The target is the N-terminal Ras-GEF domain of human Rap guanine nucleotide exchange factor 3.

Target sequence: NRYTVMSGTPEKILELLLEAMGPDSSAHDPTETFLSDFLLTHRVFMPSAQLCAALLHHFHVEPAGGSEQERSTYVCNKRQQILRLVSQWVALYGSMLHTDPVATSFLQKLSDLVGRDTRLSNLLREQWPERRRCH

Starting nanobody, numbered sequentially along its chain: EVQLVESGGRLVRTGGSLRLSCAASGYTPGVRLLGWFRQAPGKEREVVAAIFRPSGTIWYADSVKGRFTISRDNAKNTVYLQMNSLKPEDTAVYYCARETYDPDSDYKYDGKLYWGQGTQVTVSS

Here is the predicted structure of the unmutated complex.
Amino acid sequence: NRYTVMSGTPEKILELLLEAMGPDSSAHDPTETFLSDFLLTHRVFMPSAQLCAALLHHFHVEPAGGSEQERSTYVCNKRQQILRLVSQWVALYGSMLHTDPVATSFLQKLSDLVGRDTRLSNLLREQWPERRRCH
Amino acid sequence: EVQLVESGGRLVRTGGSLRLSCAASGYTPGVRLLGWFRQAPGKEREVVAAIFRPSGTIWYADSVKGRFTISRDNAKNTVYLQMNSLKPEDTAVYYCARETYDPDSDYKYDGKLYWGQGTQVTVSS
């Protein structure tokens, strides 16, 4: 019902989406709907391999300045945003994403990277559950 | 199957304006993207403007922001691109596109992308 106007490259759009998923301030906005629309149509702008590579790049970005605490907080928040985006991506595509070898490799690599961080590991389990009741 | 027909491309002078239309016909299931793309000679096809449904978010390439406006008329199943302040760099074949999906599917990933035949826009200096 409300239109948001954006501009930029596909990579810029991804960056803006990650930032829009940030802290609570506008928690009741339609960013969630745009995120799902972007993820469902991303192949028009950014094939899966490019999306995965861009997400890994953002996962490893380190800010150039700020205190040690500020940098650590920035990195942790960015990684949480990436995990939320990936969780939505998996939820939207369901089991069919697991037949894409590029996506599968990326998901495994991301799981390995976050395995040492309990907060991030919990996000992964919630959104990428082992199939306990497979039918 | 969706069929898309662009119209309105022509020669215009720098600074001029042009409105492109893209009419859709045939079966149109769920639509999640309506867009305009362009391909200049020797270059890859690029996104110019898009409407993401159902969010309604509108996206523009930086090169056209402020000059181009995408809009739609759902009753006529038509998408428009209003192009103002045209520059020689806007010379290209313009294509409309739609991504559709089966609304009854549990898996939304297999959307289909449909393209029109294209309409030539030429901007003279």
């Amino acid at each position: 019902n409300r239109y948001t106007v954006m501009s930029g490259t596909p990579e810029k759009i991804l960056e803006l989406l990650l930032e829009a998923m940030g802290p609570d301030s506008s928690a009741h906005d339609p960013t969630e709907t745009f995120l799902s629309d972007f993820l469902l149509t991303h192949r028009v702008f950014m094939p899966s391999a490019q999306l995965c590579a861009a997400l890994l790049h953002h996962f490893h970005v380190e800010p150039a300045g700020g205190s040690e605490q500020e940098r650590s907080t920035y990195v942790c928040n960015k990684r949480q945003q990436i995990l939320r985006l990936v969780s939505q991506w998996v939820a939207l595509y369901g089991s069919m994403l697991h037949t894409d070898p590029v996506a599968t490799s990326f998901l495994q690599k991301l799981s390995d990277l976050v395995g040492r961080d309990t907060r991030l590991s919990n996000l992964l389990r919630e959104q990428w559950p082992e199939r306990r009741r497979c039918h | 199957e969706v069929q898309l027909v662009e119209s309105g491309g022509r020669l215009v002078r720098t600074g001029g304006s042009l409105r492109l239309s893209c009419a859709a016909s045939g079966y149109t299931p769920g639509v999640r993207l309506l867009g305009w793309f362009r391909q200049a000679p020797g270059k890859e096809r690029e996104v110019v403007a898009a409407i993401f449904r159902p969010s309604g978010t509108i996206w523009y390439a930086d090169s056209v922001k402020g000059r181009f406006t995408i809009s739609r008329d759902n009753a006529k199943n038509t998408v428009y691109l209003q192009m103002n302040s045209l520059k020689p760099e806007d010379t290209a074949v313009y294509y409309c596109a739609r991504e559709t999906y089966d609304p009854d599917s549990d898996y939304k990933y297999d959307g289909k992308l449909y393209w029109g035949q294209g309409t030539q826009v030429t901007v003279s200096s």

All structures and binding outcomes here are computed predictions, and none comes from an experiment.

## Round 1

With the starting nanobody as the template, what do L33S in CDR1 and K108M in CDR3 do?

They are predicted to diminish binding and are dropped. Neither design has a reliable placement on the target, so contacts cannot explain the loss.

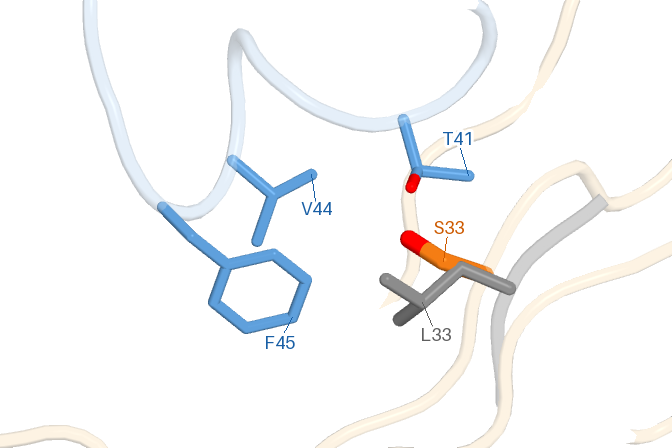
L33S near target T41, V44 and F45, with the old side chain gray, the new one orange and target residues blue. Here and below, any dashes link polar atoms that lie close in one sampled model; the text goes by what most predictions agree on, which may be fewer bonds.

## Round 2

How does R32Y in CDR1 fare with D110G and L113E in CDR3?

The variant scores below the template and is discarded. All three changes alter charge, but the binding mode remains unresolved.

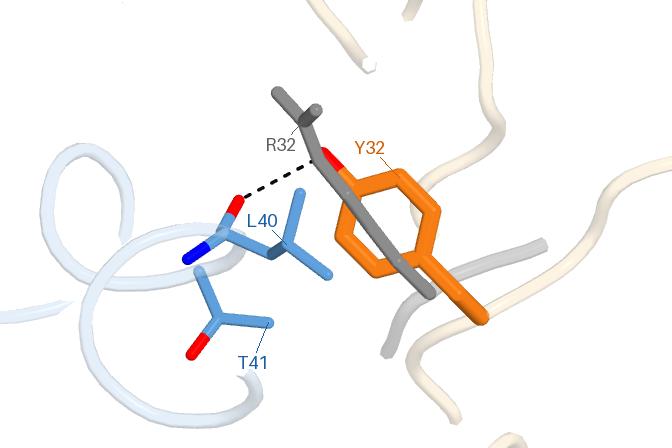
R32Y beside target L40 and T41.

## Round 3

What follows from R32F, I58L and Y107T, one change in each CDR?

A predicted loss follows, and the template stays. With the nanobody's position still uncertain, no contact can be blamed.

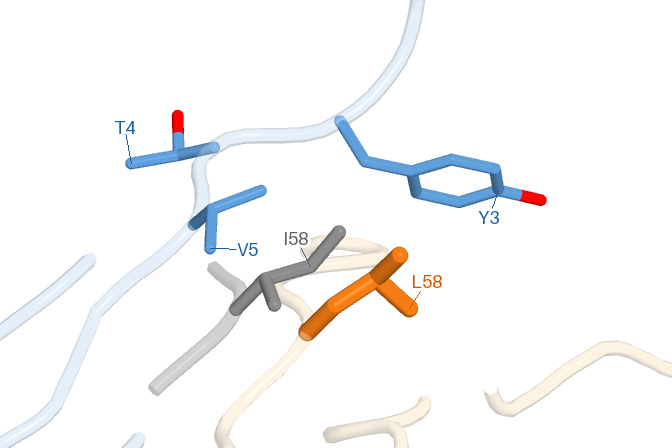
I58L with target Y3, T4 and V5.

## Round 4

What if CDR2 takes A50V, F52L, P54Y and W59Y?

This set scores below the template and is not kept. Redistributing the loop's aromatic rings yields no dependable complex to interpret.

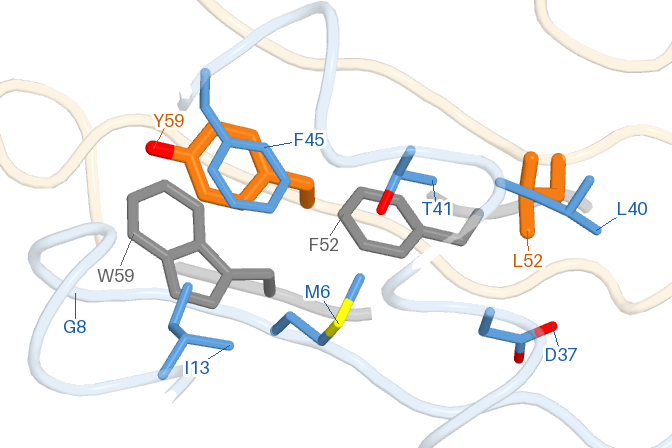
W59Y and F52L among target residues including M6, I13, D37 and F45.

## Round 5

How do R32S in CDR1 and S55L and W59M in CDR2 affect the prediction?

They bring a predicted loss and are set aside. The binder gives up a charge and a large ring, but its uncertain placement leaves the cause open.

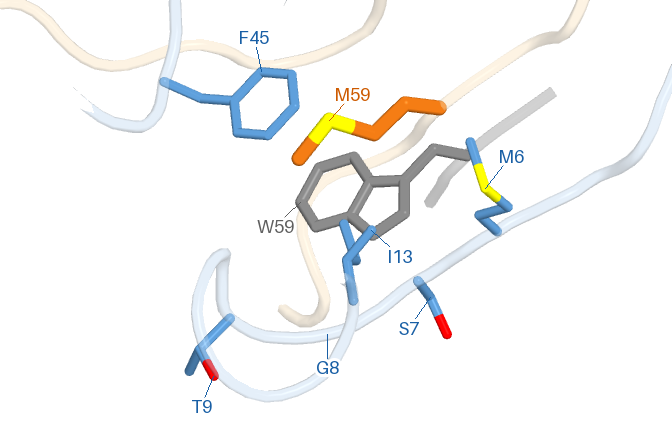
W59M near target M6 to T9, I13 and F45.

## Round 6

What comes of L34A, R53S, E99T and Y107D, spread across the three CDRs?

Predicted binding is about unchanged, so the template stands. A neutral, polar threonine at binder position 99 does not settle the complex in this combination.

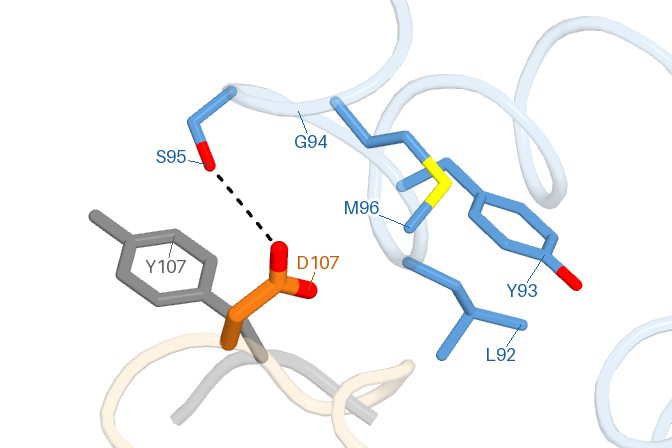
Y107D with target L92 to M96.

## Round 7

What happens when R32Y in CDR1 is paired with E99V in CDR3?

The pair gives a large predicted gain and becomes the template. A well-defined complex appears, with binder Y32 against target L40 and binder V99 against target T41, both on a helical surface. Valine plausibly suits this mostly nonpolar patch because it brings no charge to bury, although neither change is tested alone.

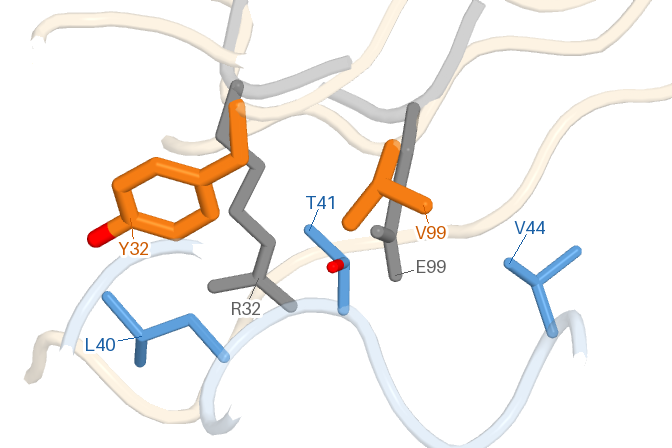
R32Y and E99V with target L40, T41 and V44.

## Round 8

Where do the reversions Y32R and V99E lead, together with P54S in CDR2 and Y107H in CDR3?

They lead to a predicted loss, and the template holds. Binder R32 still rests on target L40, but binder E99 only grazes target T41, where valine sat snugly, suggesting a poorer fit for the acid. Contacts at binder positions 54 and 107 hardly alter. Others rearrange, with binder W115 leaving target V44.

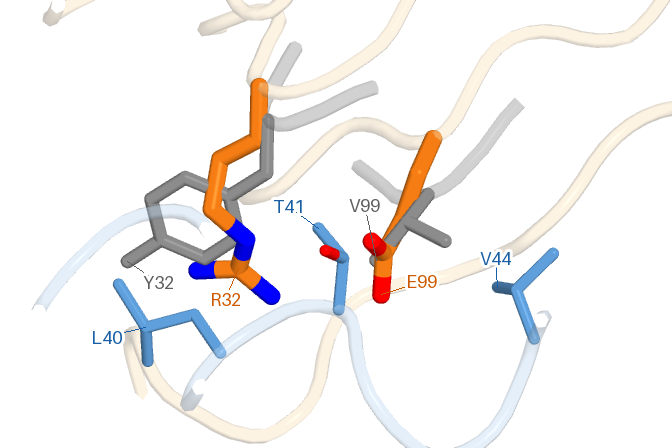
V99E and Y32R beside target L40, T41 and V44.

## Round 9

How does Y32R fare alongside V99D?

It scores far below the template and is dropped. The packing against target L40 and T41 gives way to an uncertain placement. As with glutamate, a negative charge at binder position 99 may be costly to bury.

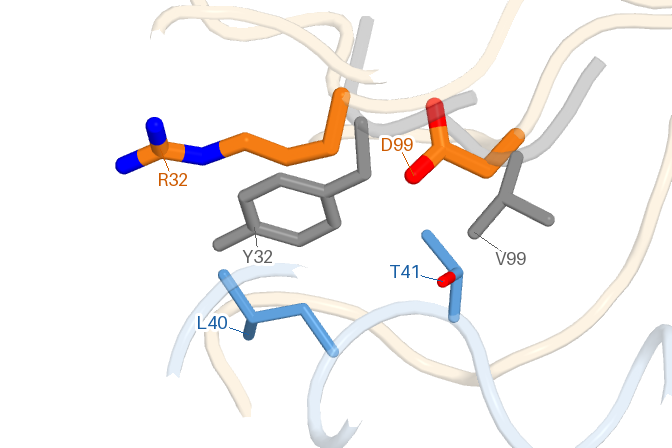
Y32R and V99D near target L40 and T41.

## Round 10

What do K108W, Y109F and L113M do in CDR3?

They are predicted to diminish binding sharply and are not kept. In the template, binder Y109 lies against target Y93 and M96, binder L113 meets target V44, and binder K108 skims target L40 and L92. The variant has no trustworthy placement, so extra hydrophobicity alone does not seem to help.

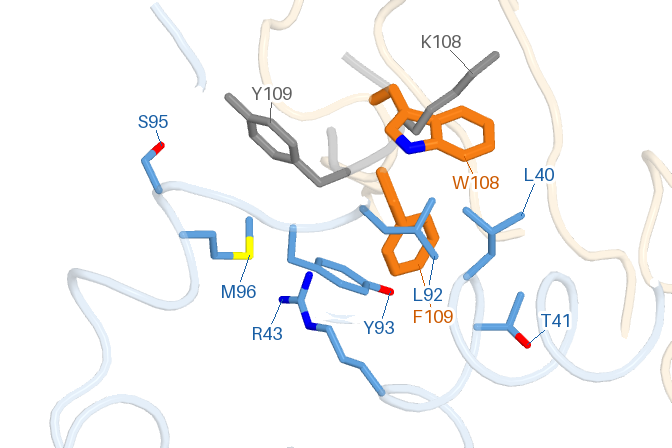
Y109F and K108W with target residues including L40, L92, Y93 and M96.

## Round 11

What about F52N in CDR2 with Y109I in CDR3?

The result is a large predicted loss, and the template stays. Binder F52 had nestled against target F34, D37 and F45, and binder Y109 against target Y93 and M96. The complex is now ill-defined, suggesting that one or both rings supply important packing.

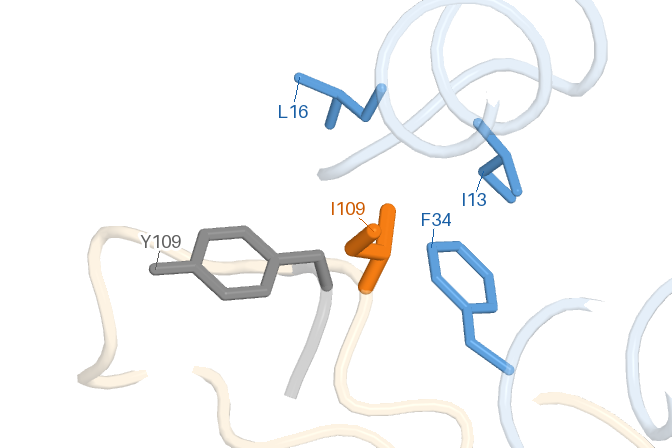
Y109I, with the old binder overlaid on the new pose, near target I13, L16 and F34.

## Round 12

How does Y32P combine with the CDR2 changes R53N, P54K and I58Y?

The variant scores about level with the template and is not adopted. Binder P32 reaches target T41 as well as L40, binder K54 makes a backbone hydrogen bond to target D37, and binder Y58 adds packing on target V5. Binder N53 remains peripheral. Losses may offset the additions, as binder W59 slips off target S7 and P10.

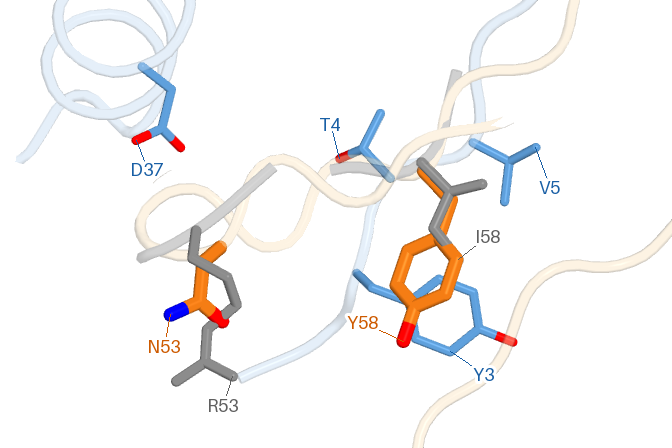
I58Y and R53N with target Y3, T4, V5 and D37.

## Round 13

What happens when Y32R comes with R53V and T57I in CDR2?

These changes are predicted to boost binding greatly and form the new template. Where tyrosine leaned on target L40, binder R32 now hydrogen-bonds to target S36 and forms a salt bridge with target D37. Arginine also appears here in losing designs, so its value seems to depend on its surroundings.

Binder I57 gives up threonine's contact with target T4 but keeps target M6 and F34, nonpolar partners that plausibly prefer isoleucine. Binder position 53 still only brushes target D37. In CDR3, V99 gains target V44, and Y101 packs against target L40 and hydrogen-bonds to its backbone.

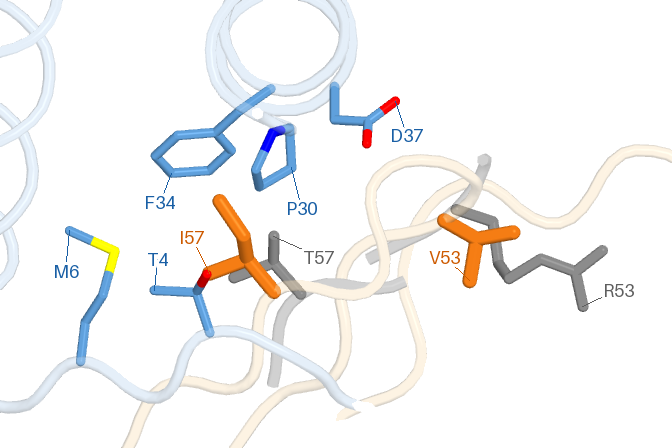
T57I and R53V among target T4, M6, P30, F34 and D37.

## Round 14

What is the effect of L33V, I57T and Y107H?

The design falls far below the template and is discarded. Its placement becomes unreliable. Binder L33 had spanned target T41, V44 and F45, which valine may be too short to do, and I57T returns a polar group to the site facing target M6 and F34. Either could matter, whereas binder Y107 had no lasting contact.

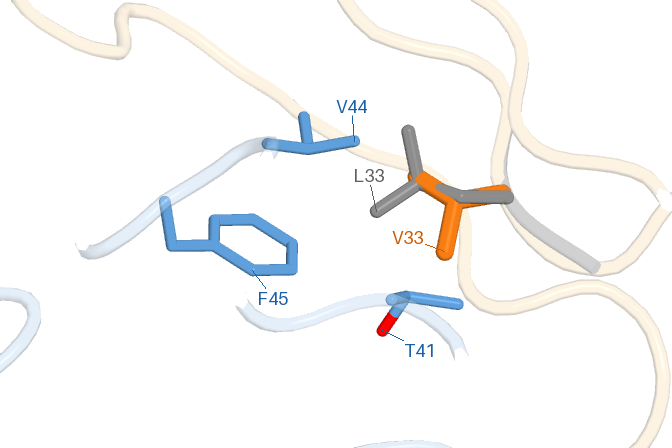
L33V beside target T41, V44 and F45.

## Round 15

How do L33N, V53K and W59F fare?

They produce a large predicted loss and are dropped. Of leucine's target partners, binder N33 keeps only T41. Binder F59 still lies along the target, but lacks the ring NH that lets tryptophan hydrogen-bond to the backbone of target G8. Binder V99 also loses its packing, and a new hydrogen bond from binder K53 to target Y3 apparently cannot compensate.

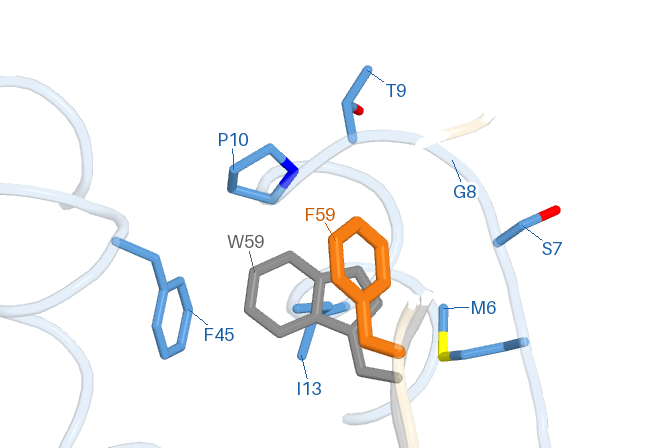
W59F with target M6 to P10, I13 and F45.

## Round 16

What if L33V is combined with V53W and V99D?

Predicted binding diminishes steeply, so the template is retained. No clear complex remains. Binder L33 and V99 both covered target T41 and V44, and shortening one while charging the other plausibly disrupts that patch. The bulky binder W53 may also contribute.

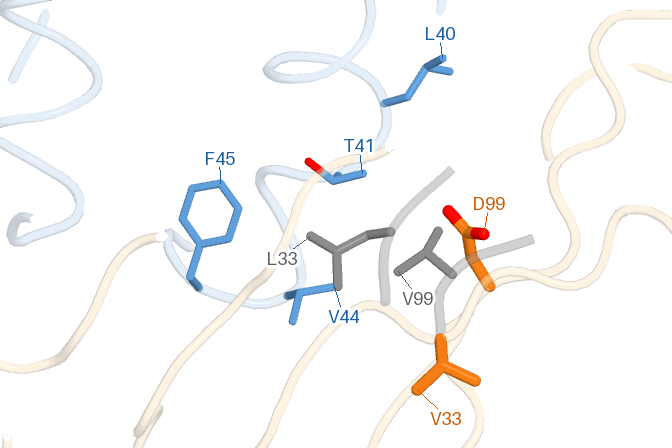
V99D and L33V near target L40, T41, V44 and F45.

## Round 17

What do P54R and I58L do in CDR2?

They score below the template and are not adopted. Binder R54 adds a salt bridge to target D37, and binder L58 adds packing on target Y3 and V5. However, binder S55 loses its hydrogen bond to target D37, binder F52 its packing there, and binder L33 its contact with target F45. These losses may outweigh the additions.

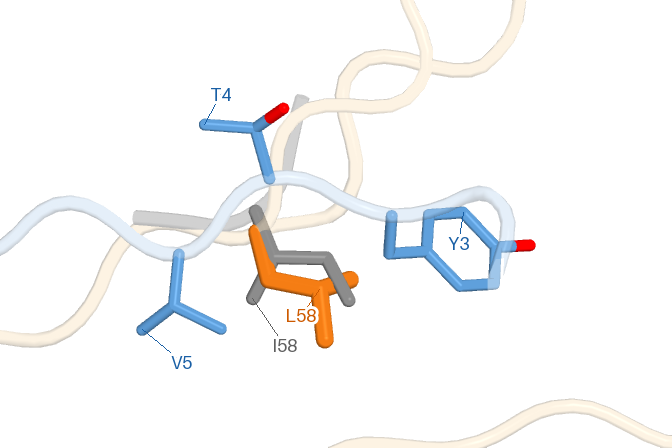
I58L beside target Y3, T4 and V5.

## Round 18

How do P54R and I58L fare when V53G and L113E join them?

The four give a slight predicted gain and are carried forward. Binder L58 again meets target Y3 and V5, while position 54 trades packing on target T33 for a backbone hydrogen bond to target D37. Binder E113 rests on target V44, as leucine did. The contacts lost in round 17 survive, though binder W59 leaves target S7. Glycine may let CDR2 adjust, but its effect cannot be separated from that of L113E.

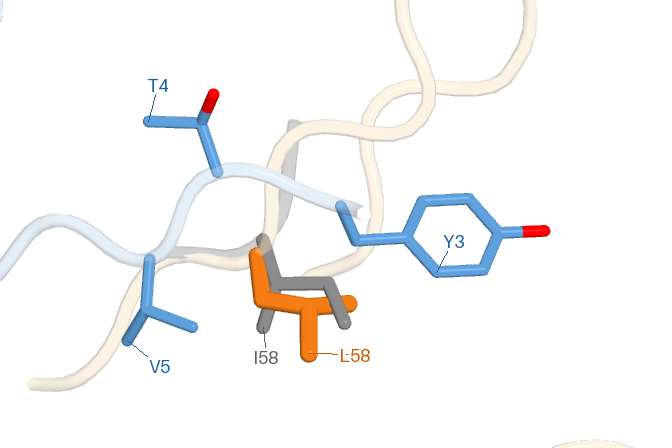
I58L shown with target Y3, T4 and V5.

## Round 19

What results from T28I in CDR1 with S105D, Y107D and K108S in CDR3?

Predicted binding is essentially the same, and the template stays. Of these binder residues, only K108 had even a glancing contact, with target L92. Their peripheral location probably explains the tolerance, despite some shifting contacts elsewhere.

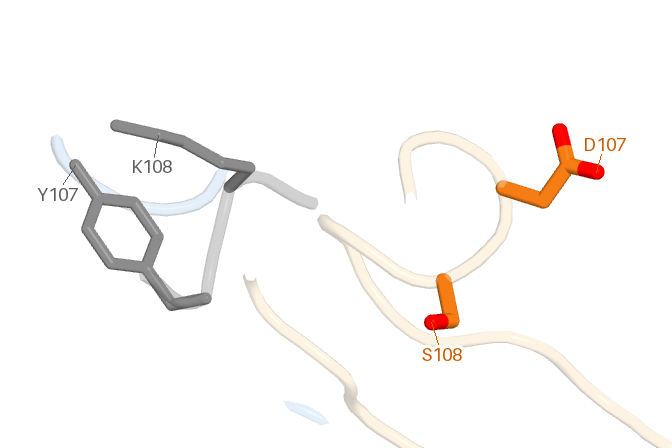
K108S and Y107D, with the old binder overlaid on the new pose and no target residue near enough to draw.

## What the predictions favor

The best design comes from round 18 and scores far above the start, with a confidently modelled interface. It carries R53G, P54R, T57I, I58L, E99V and L113E.

Final sequence: EVQLVESGGRLVRTGGSLRLSCAASGYTPGVRLLGWFRQAPGKEREVVAAIFGRSGILWYADSVKGRFTISRDNAKNTVYLQMNSLKPEDTAVYYCARVTYDPDSDYKYDGKEYWGQGTQVTVSS

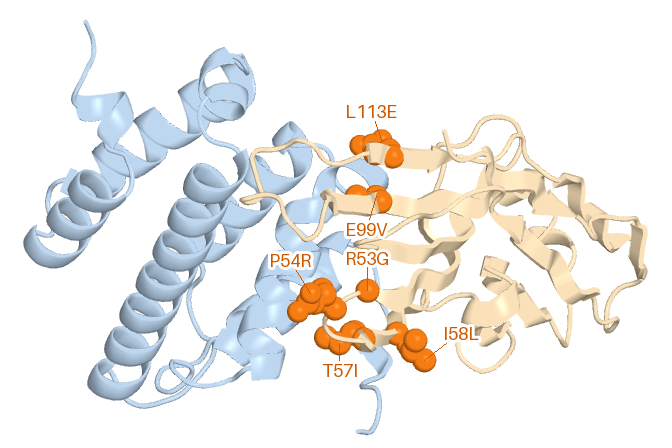
The whole final complex, with the target pale blue, the binder pale orange and side chains that differ from the start as orange spheres.

The predictions favor nonpolar cover for target T41, V44 and F45, supplied by binder L33 and V99 with framework support. They also favor aromatic rings at binder positions 52, 59 and 109, and isoleucine at 57 against target M6 and F34.

Polar contacts border this core. Binder residues 58 and 60 pair backbone to backbone with target T4, M6 and G8, and position 58 keeps its pairing as isoleucine, leucine or tyrosine. Binder R32 and S55 offer target D37 a positive charge and hydrogen bonds.

Because changes come in groups, individual preferences remain inferences. The predictions argue against an acid at binder position 99, a smaller or polar residue at 33, and replacing F52, W59 or Y109.